# Designing a nanobody against an MqsR family toxin

The target was a bacterial toxin of the MqsR family, part of a type II toxin-antitoxin system.

Target sequence: MNIRPTYDLKKLKKLIANEETRHFTKTSIVNAFGLGFSVTEIIDVILSLENSNFYKTMPKRDCVGIWQDVYHSTGKGFDLYIKLQETPKNTGVIINFKQK

The binder was a nanobody, numbered here sequentially along its chain rather than by an antibody scheme.

Starting sequence: QVQLVESGGGSVQAGGSLRLSCAASGKTRSLFAVGWFRQAPGKEREGVAALVRMVDYAYYADSVKGRFTVSLDNAKNTVYLQMNSLKPEDTALYYCAASTSDRPGLLLESAYQYWGQGTQVTVSA

Computed backbone of the complex, before any changes:
């Protein structure tokens, strides 16, 4: 049952707020830029997430034991699907940032 | 301040290849993206390719996709544009540009603050 986030949202937000500890996948940048978001705007949306925005946690494709948390939010008039992960090296990863 | 110097332009027959180089110096750690632009005679300057440094990912104009490849050599602070299967319509003055802006629209001139002087590419039929 994946009814709770795998990662603590407060910690994820702290990691993602700092450019030294955040990482974008190519997919997340391409999708967010396609919607017209700057990097700063992507970060602002993520830093505004609350636990009530949590949708699901799901396993990473082809990786046993790695989970990714999905949040739903809004921005620039879009309904957003945001997928986040924390790594063992204390990095917050924006896995995807796309229209729902 | 960032200084950009292009090289590698020249003349080539249609179907040939050229590699352009853009050497960057100065405060290069602040750069978000490097782009290649071109201006053919009588036309407006257009974006050709752009590289987003943070994800090592490149964007291409539809007219060059599959034929041109942009790459980065971090050790030399140099960005390359490999141009294959060249056509006469690729004839243009090619510019390297660099941006500190974190915005999308990386094939638009308005995204870029630093510009090189350009290098001529001529493709004969």
């Amino acid at each position: 049952m994946n009814i709770r986030p795998t990662y603590d949202l407060k910690k994820l937000k702290k990691l993602i707020a700092n450019e030294e500890t955040r990482h974008f996948t190519k997919t997340s940048i391409v999708n967010a830029f396609g919607l017209g978001f700057s990097v700063t705007e992507i970060i602002d949306v993520i830093l505004s997430l609350e636990n009530s925005n949590f949708y699901k946690t799901m396993p990473k494709r082809d990786c046993v034991g790695i989970w990714q948390d999905v949040y739903h939010s809004t921005g620039k008039g879009f309904d957003l699907y945001i997928k986040l992960q924390e790594t063992p090296k204390n990095t917050g990863v924006i896995i995807n940032f796309k229209q729902k | 301040q960032v200084q950009l110097v292009e090289s590698g332009g020249g003349s080539v027959q249609a179907g040939g290849s050229l590699r352009l180089s853009c050497a960057a110096s100065g405060k290069t750690r602040s750069l978000f993206a490097v782009g290649w632009f071109r201006q053919a005679p009588g036309k407006e300057r257009e974006g050709v390719a752009a590289l987003v440094r943070m994800v090592d990912y490149a964007y291409y104009a539809d007219s060059v996709k599959g034929r041109f490849t942009v790459s980065l050599d971090n050790a030399k602070n140099t960005v390359y544009l490999q141009m294959n299967s060249l056509k006469p319509e690729d004839t243009a003055l090619y510019y390297c540009a660099a941006s500190t802006s974190d915005r999308p629209g990386l094939l638009l001139e308005s995204a870029y603050q630093y510009w090189g002087q350009g290098t001529q590419v001529t493709v004969s039929a």

The site on the target ran from Phe24 in a strand, along a helix bearing Lys26, Ile29, Val30 and Phe33, and through a loop (Gly36, Phe37, Ser38) into another helix at Val39, Thr40 and Glu41. All structures were predicted, and effects on binding were computed from those models rather than measured. Each candidate was made from, and compared with, the parent sequence, meaning the best design up to that point.

## CDR3 and the loop between the helices

The first candidate, D102N, was predicted to weaken binding greatly. In the parent, Asp102 of CDR3 lay against the target's Val39, shared a main-chain hydrogen bond with it, and hydrogen-bonded to Thr40 and its backbone. Asparagine is nearly the same size but uncharged, and with it the complex could not be placed reliably. Backbone NH groups at the start of a helix suit a carboxylate, which may explain the sensitivity.

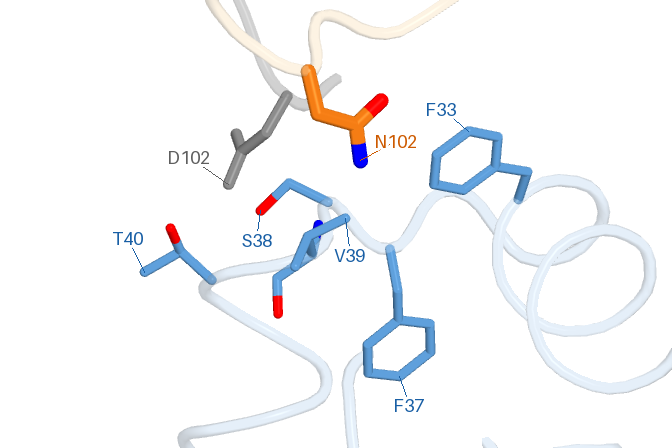
D102N overlaid on the parent pose near target Val39 and Thr40, with the old side chain gray, the new one orange and target residues blue. The close-ups each come from a single predicted structure, whose polar contacts are dashed; only those that persist from model to model count as bonds in the text.

Y59R + D102A also brought a large predicted loss of binding. Tyr59 of CDR2 had only grazed the target's Ile29, Val30 and Phe33, while alanine at 102 removed the hydrogen-bonding side chain. The model gave no dependable arrangement, and the separate effects were unknown.

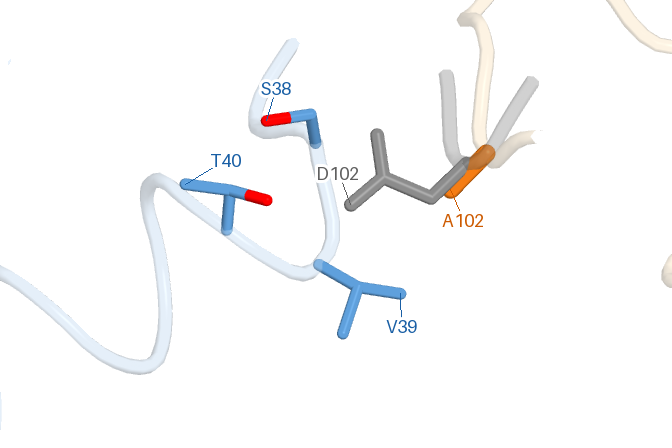
D102A overlaid on the parent pose beside target Ser38, Val39 and Thr40.

With D102R + P104F, binding was predicted to weaken sharply, and the docking became uncertain. Arginine reversed the charge at 102. Phenylalanine replaced the compact CDR3 proline that had nestled against the target's Phe33, Gly36 and Phe37. Either mutation could have disrupted the fit.

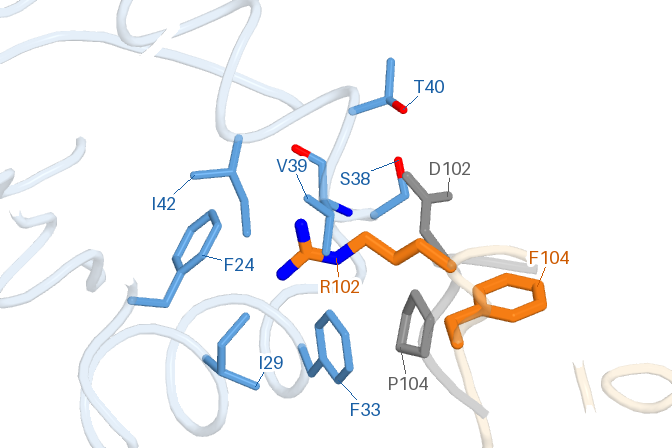
D102R + P104F overlaid on the parent pose, with target residues including Phe33, Val39 and Thr40.

P104I alone was predicted to weaken binding. Isoleucine kept the position hydrophobic, yet no clear binding mode replaced the proline's fit against the target loop. Proline restricts its own backbone, so it may have shaped CDR3 as well as providing contact surface.

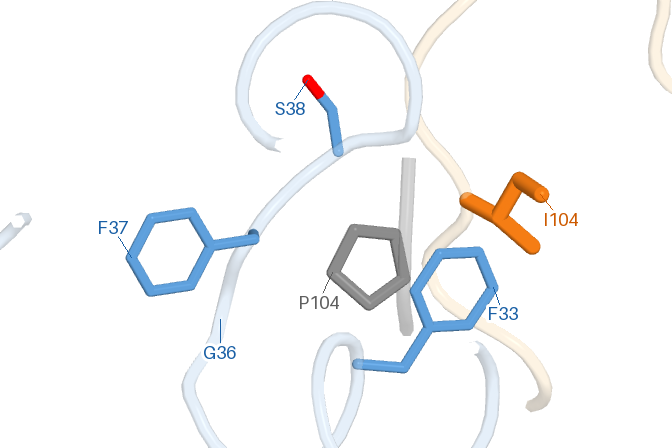
P104I overlaid on the parent pose near target Phe33, Gly36 and Phe37.

Weaker binding was likewise predicted for Y59S + D102F. Serine shortened a peripheral CDR2 side chain, and phenylalanine put a nonpolar ring where aspartate had bonded to the target's Thr40. The unresolved complex could not show which mattered more.

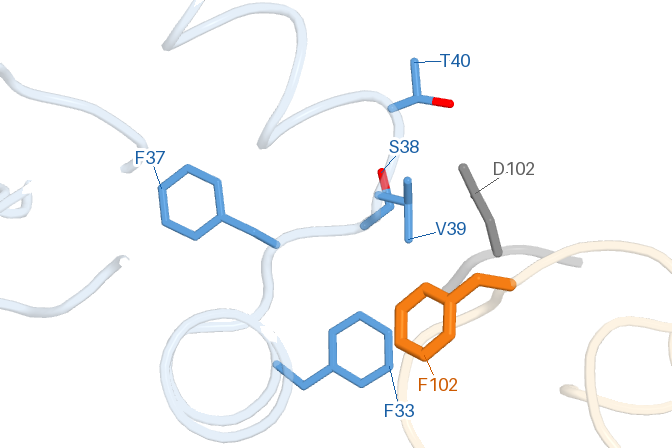
D102F overlaid on the parent pose near target Ser38, Val39 and Thr40.

R103S was predicted to weaken binding too. Arg103 of CDR3 had only brushed the target's Phe33 and Ser38, so its contacts did not explain why serine left the nanobody without a well-defined placement.

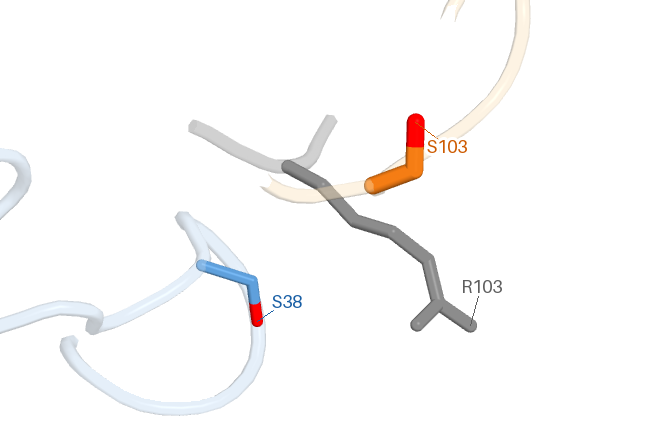
R103S overlaid on the parent pose beside target Ser38.

## CDR1, CDR2 and the helix face

For F32V, the prediction was much weaker binding. The nanobody's Phe32, in CDR1, had rested against the target's Phe33 and Val39. Valine is hydrophobic but probably too short to span that patch, and the modelled complex became unreliable.

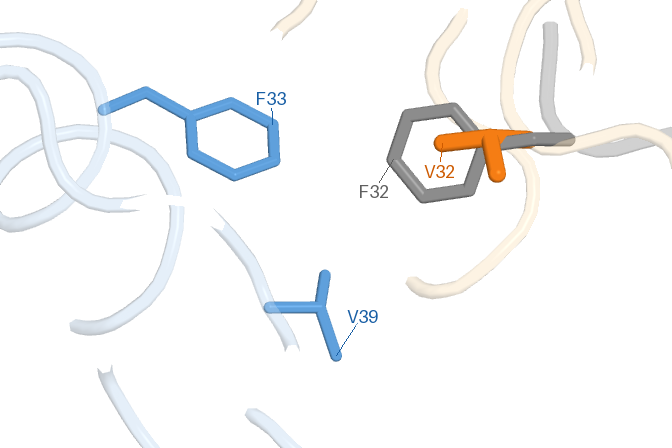
F32V with target Phe33 and Val39.

V55I + Y59E left predicted binding essentially unchanged. Ile55 in CDR2 kept valine's contact with the target's Phe24 and added Ile29, while Glu59 made no consistent contact. The nanobody shifted, so that its Tyr57 reached the target's Ile29 and Phe33 and its Arg103 formed a salt bridge with the target's Glu41. In exchange, binder residues Phe32, Met54 and Tyr57 lost contact with target residues Phe33, Phe24 and Lys26, respectively. Gains and losses apparently cancelled, and the parent sequence was retained.

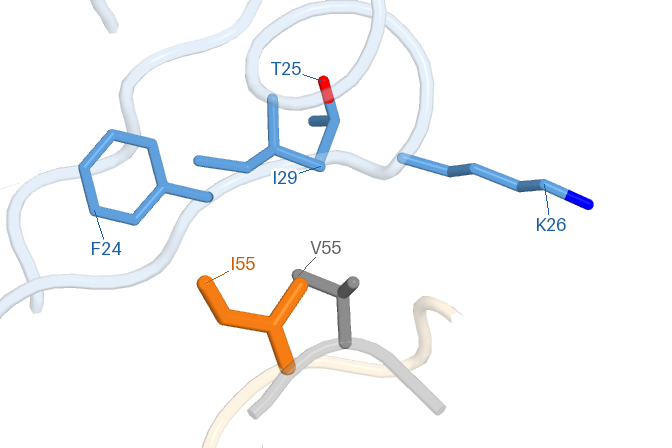
V55I with target Phe24, Thr25, Lys26 and Ile29.

Y57K was predicted to weaken binding severely, leaving no trustworthy model of the complex. The CDR2 tyrosine had lain against the target's Lys26 and Val30. Lysine probably covered the valine poorly, and it may also have placed a positive charge near the target's own lysine.

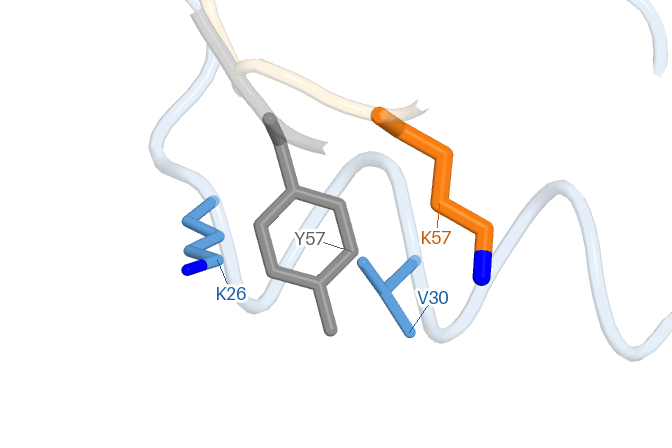
Y57K with target Lys26 and Val30.

Predicted binding weakened with Y59V + P104Y. Valine shrank the marginal CDR2 residue, while tyrosine put a bulky ring in place of the proline beside the target's Gly36 and Phe37. The docking was uncertain. The result agreed with a preference for proline at 104, though it did not isolate that mutation.

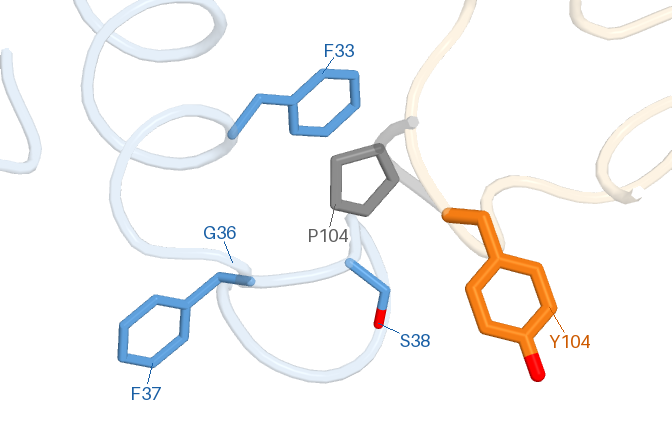
P104Y overlaid on the parent pose near target Phe33, Gly36 and Phe37.

## CDR3 around Phe33 and Thr40 of the target

D102M was predicted to weaken binding substantially. Methionine could in principle lie against the target's Val39, but it could not reproduce aspartate's hydrogen bonding at Thr40. No stable placement emerged, and the starting design was still the parent.

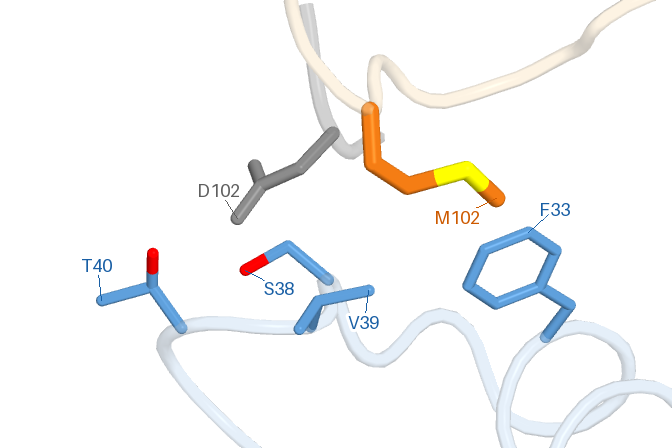
D102M overlaid on the parent pose near target Ser38, Val39 and Thr40.

L106F was predicted to strengthen binding greatly. Leu106 of CDR3 had scarcely reached the target's Phe33, whereas phenylalanine made firm contact with it, plausibly because the larger ring filled the gap.

The rest of the interface adjusted. The nanobody's Met54 gained contact with the target's Ile29 and Val39, while its Val55 and Tyr57 drew away from the target's Phe24 and Lys26, respectively. Asp102 of CDR3 exchanged its main-chain hydrogen bond with the target's Val39 for another bond to that residue's backbone. This candidate became the parent sequence.

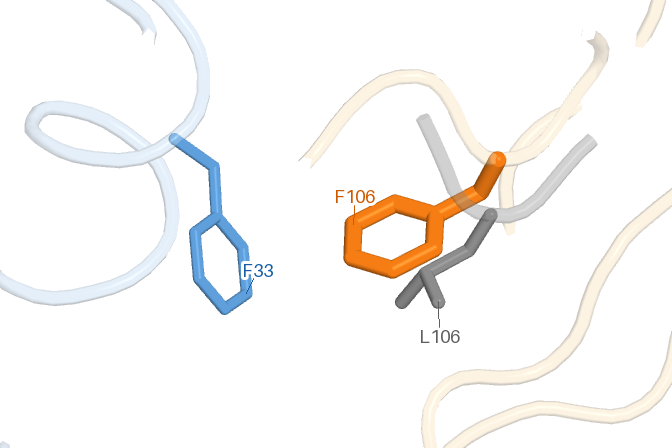
L106F with target Phe33.

In the new parent, D102H was predicted to weaken binding markedly. Aspartate had contacted the target's Ser38 and hydrogen-bonded to the backbones of Val39 and Thr40, as well as to Thr40 itself. Histidine can form hydrogen bonds but is bulkier and lacks the negative charge, which may be why the complex could no longer be resolved.

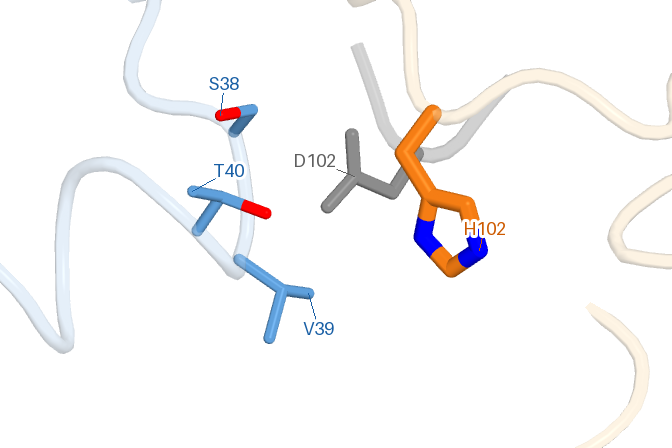
D102H overlaid on the parent pose beside target Ser38, Val39 and Thr40.

A large predicted weakening followed Y57M + P104F. Methionine replaced the CDR2 ring on the target's Val30, and phenylalanine again replaced the proline against its Phe33, Gly36 and Phe37. Without a reliable structure or either single mutant, methionine could not be judged on its own.

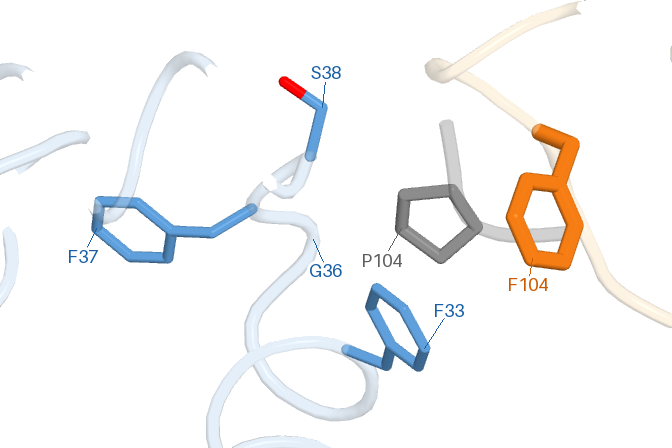
P104F overlaid on the parent pose near target Phe33, Gly36 and Phe37.

D102V + R103H was predicted to bind far more weakly, with no settled orientation. In this parent, the nanobody's Arg103 formed a salt bridge with the target's Glu41, although it also lay near the like charge of Lys76. Histidine, shorter and mostly neutral, was unlikely to keep that bridge, and valine removed the carboxylate at 102.

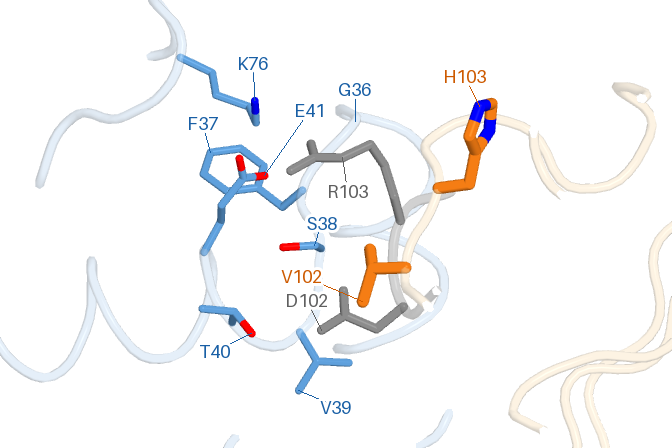
D102V + R103H overlaid on the parent pose, with target residues including Val39, Thr40, Glu41 and Lys76.

## CDR2 near Phe24 and CDR3 near Val39 of the target

M54F made no appreciable difference to predicted binding. Phenylalanine at this CDR2 position touched the target's Phe24, Ile29 and Val39, just as methionine had. The patch accommodated a ring without evident benefit, and the mutation was not kept.

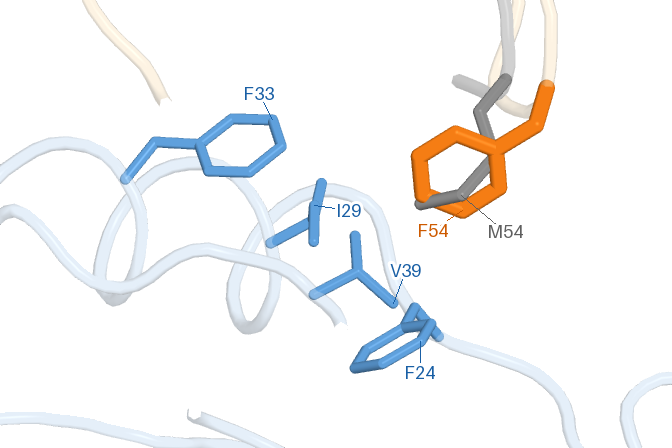
M54F with target Phe24, Ile29, Phe33 and Val39.

M54L was predicted to strengthen binding. Leucine kept the contacts with the target's Phe24 and Ile29 but lost Val39, while the nanobody's Arg103 settled against the target's Ser38. The contacts alone did not account for the gain, though a compact, branched side chain may have fitted better than either methionine or phenylalanine. M54L joined L106F in the parent sequence.

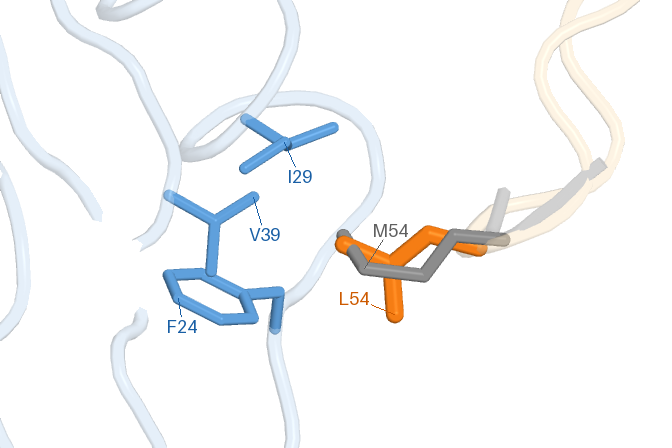
M54L with target Phe24, Ile29 and Val39.

Stronger binding was also predicted for R53K + Y57L, both in CDR2. Neither arginine nor lysine at 53 made steady contact, and Leu57 preserved tyrosine's contact with the target's Val30. Nearby, the nanobody's Val52 now reached the target's Phe33, and the backbone of its Asp56 hydrogen-bonded to the target's Lys26. CDR2 may have seated more closely, but neither mutation could be credited alone. Both were carried forward.

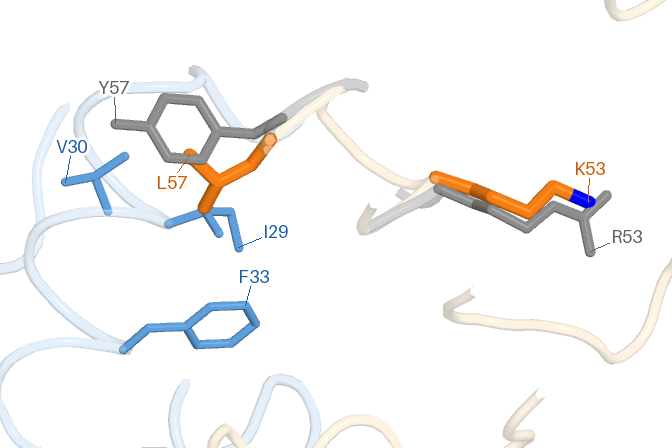
R53K + Y57L with target Ile29, Val30 and Phe33.

D102G was predicted to weaken binding drastically. The parent's aspartate again shared a main-chain hydrogen bond with the target's Val39, alongside its bonds to Thr40. Glycine could in principle keep the main-chain bond, but it removed the carboxylate and added flexibility. The docking became uncertain, and the parent was retained.

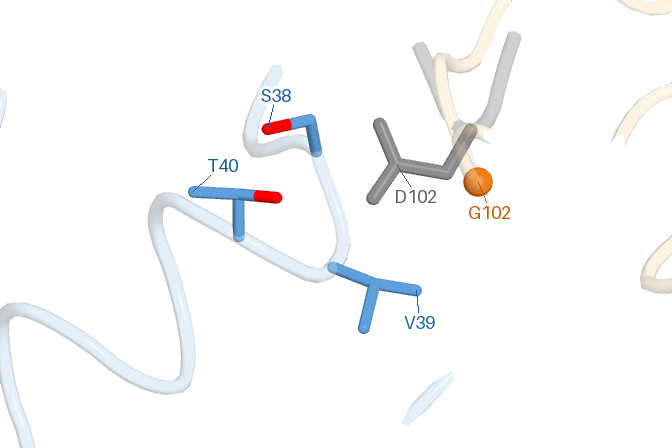
D102G overlaid on the parent pose beside target Ser38, Val39 and Thr40.

## The whole interface

The best design carried R53K + M54L + Y57L + L106F. Its interface was modelled with confidence, and it was predicted to bind much more strongly than the starting nanobody.

Final sequence: QVQLVESGGGSVQAGGSLRLSCAASGKTRSLFAVGWFRQAPGKEREGVAALVKLVDLAYYADSVKGRFTVSLDNAKNTVYLQMNSLKPEDTALYYCAASTSDRPGFLLESAYQYWGQGTQVTVSA

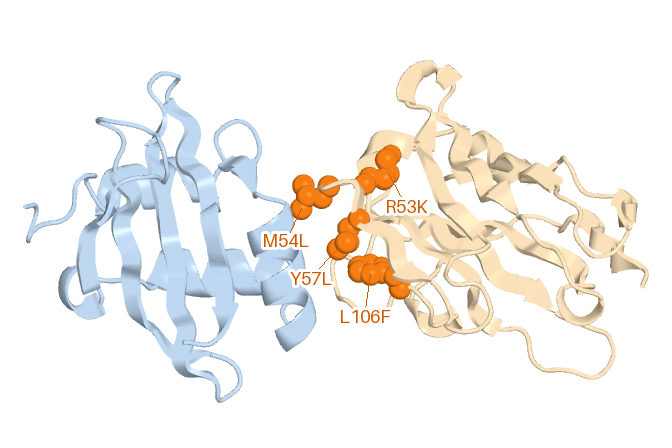
The final complex, with the target pale blue, the nanobody pale orange and side chains that differ from the start shown as orange spheres.

The predictions favored a binder that surrounded the target's Phe33 with hydrophobic side chains: aromatic rings at 32 and 106, valine at 52 and proline at 104, which also fitted against the target's Gly36 and Phe37. In CDR2 they favored aliphatic residues, with Leu54 and Val55 over the target's Phe24 and Ile29, and Leu57, tested only together with Lys53, on its Val30. Leu54 also reached the target's Val39 in the final model. Position 59 stayed peripheral and was never tested alone.

At the polar end, the predictions favored Asp102 hydrogen-bonded to the target's Val39 and Thr40, with Arg103 paired to the target's Glu41. Every candidate that replaced Asp102 or Pro104 fared worse, including the conservative D102N. Those replacements were the clearest changes to avoid, along with valine at 32, lysine at 57 and serine at 103.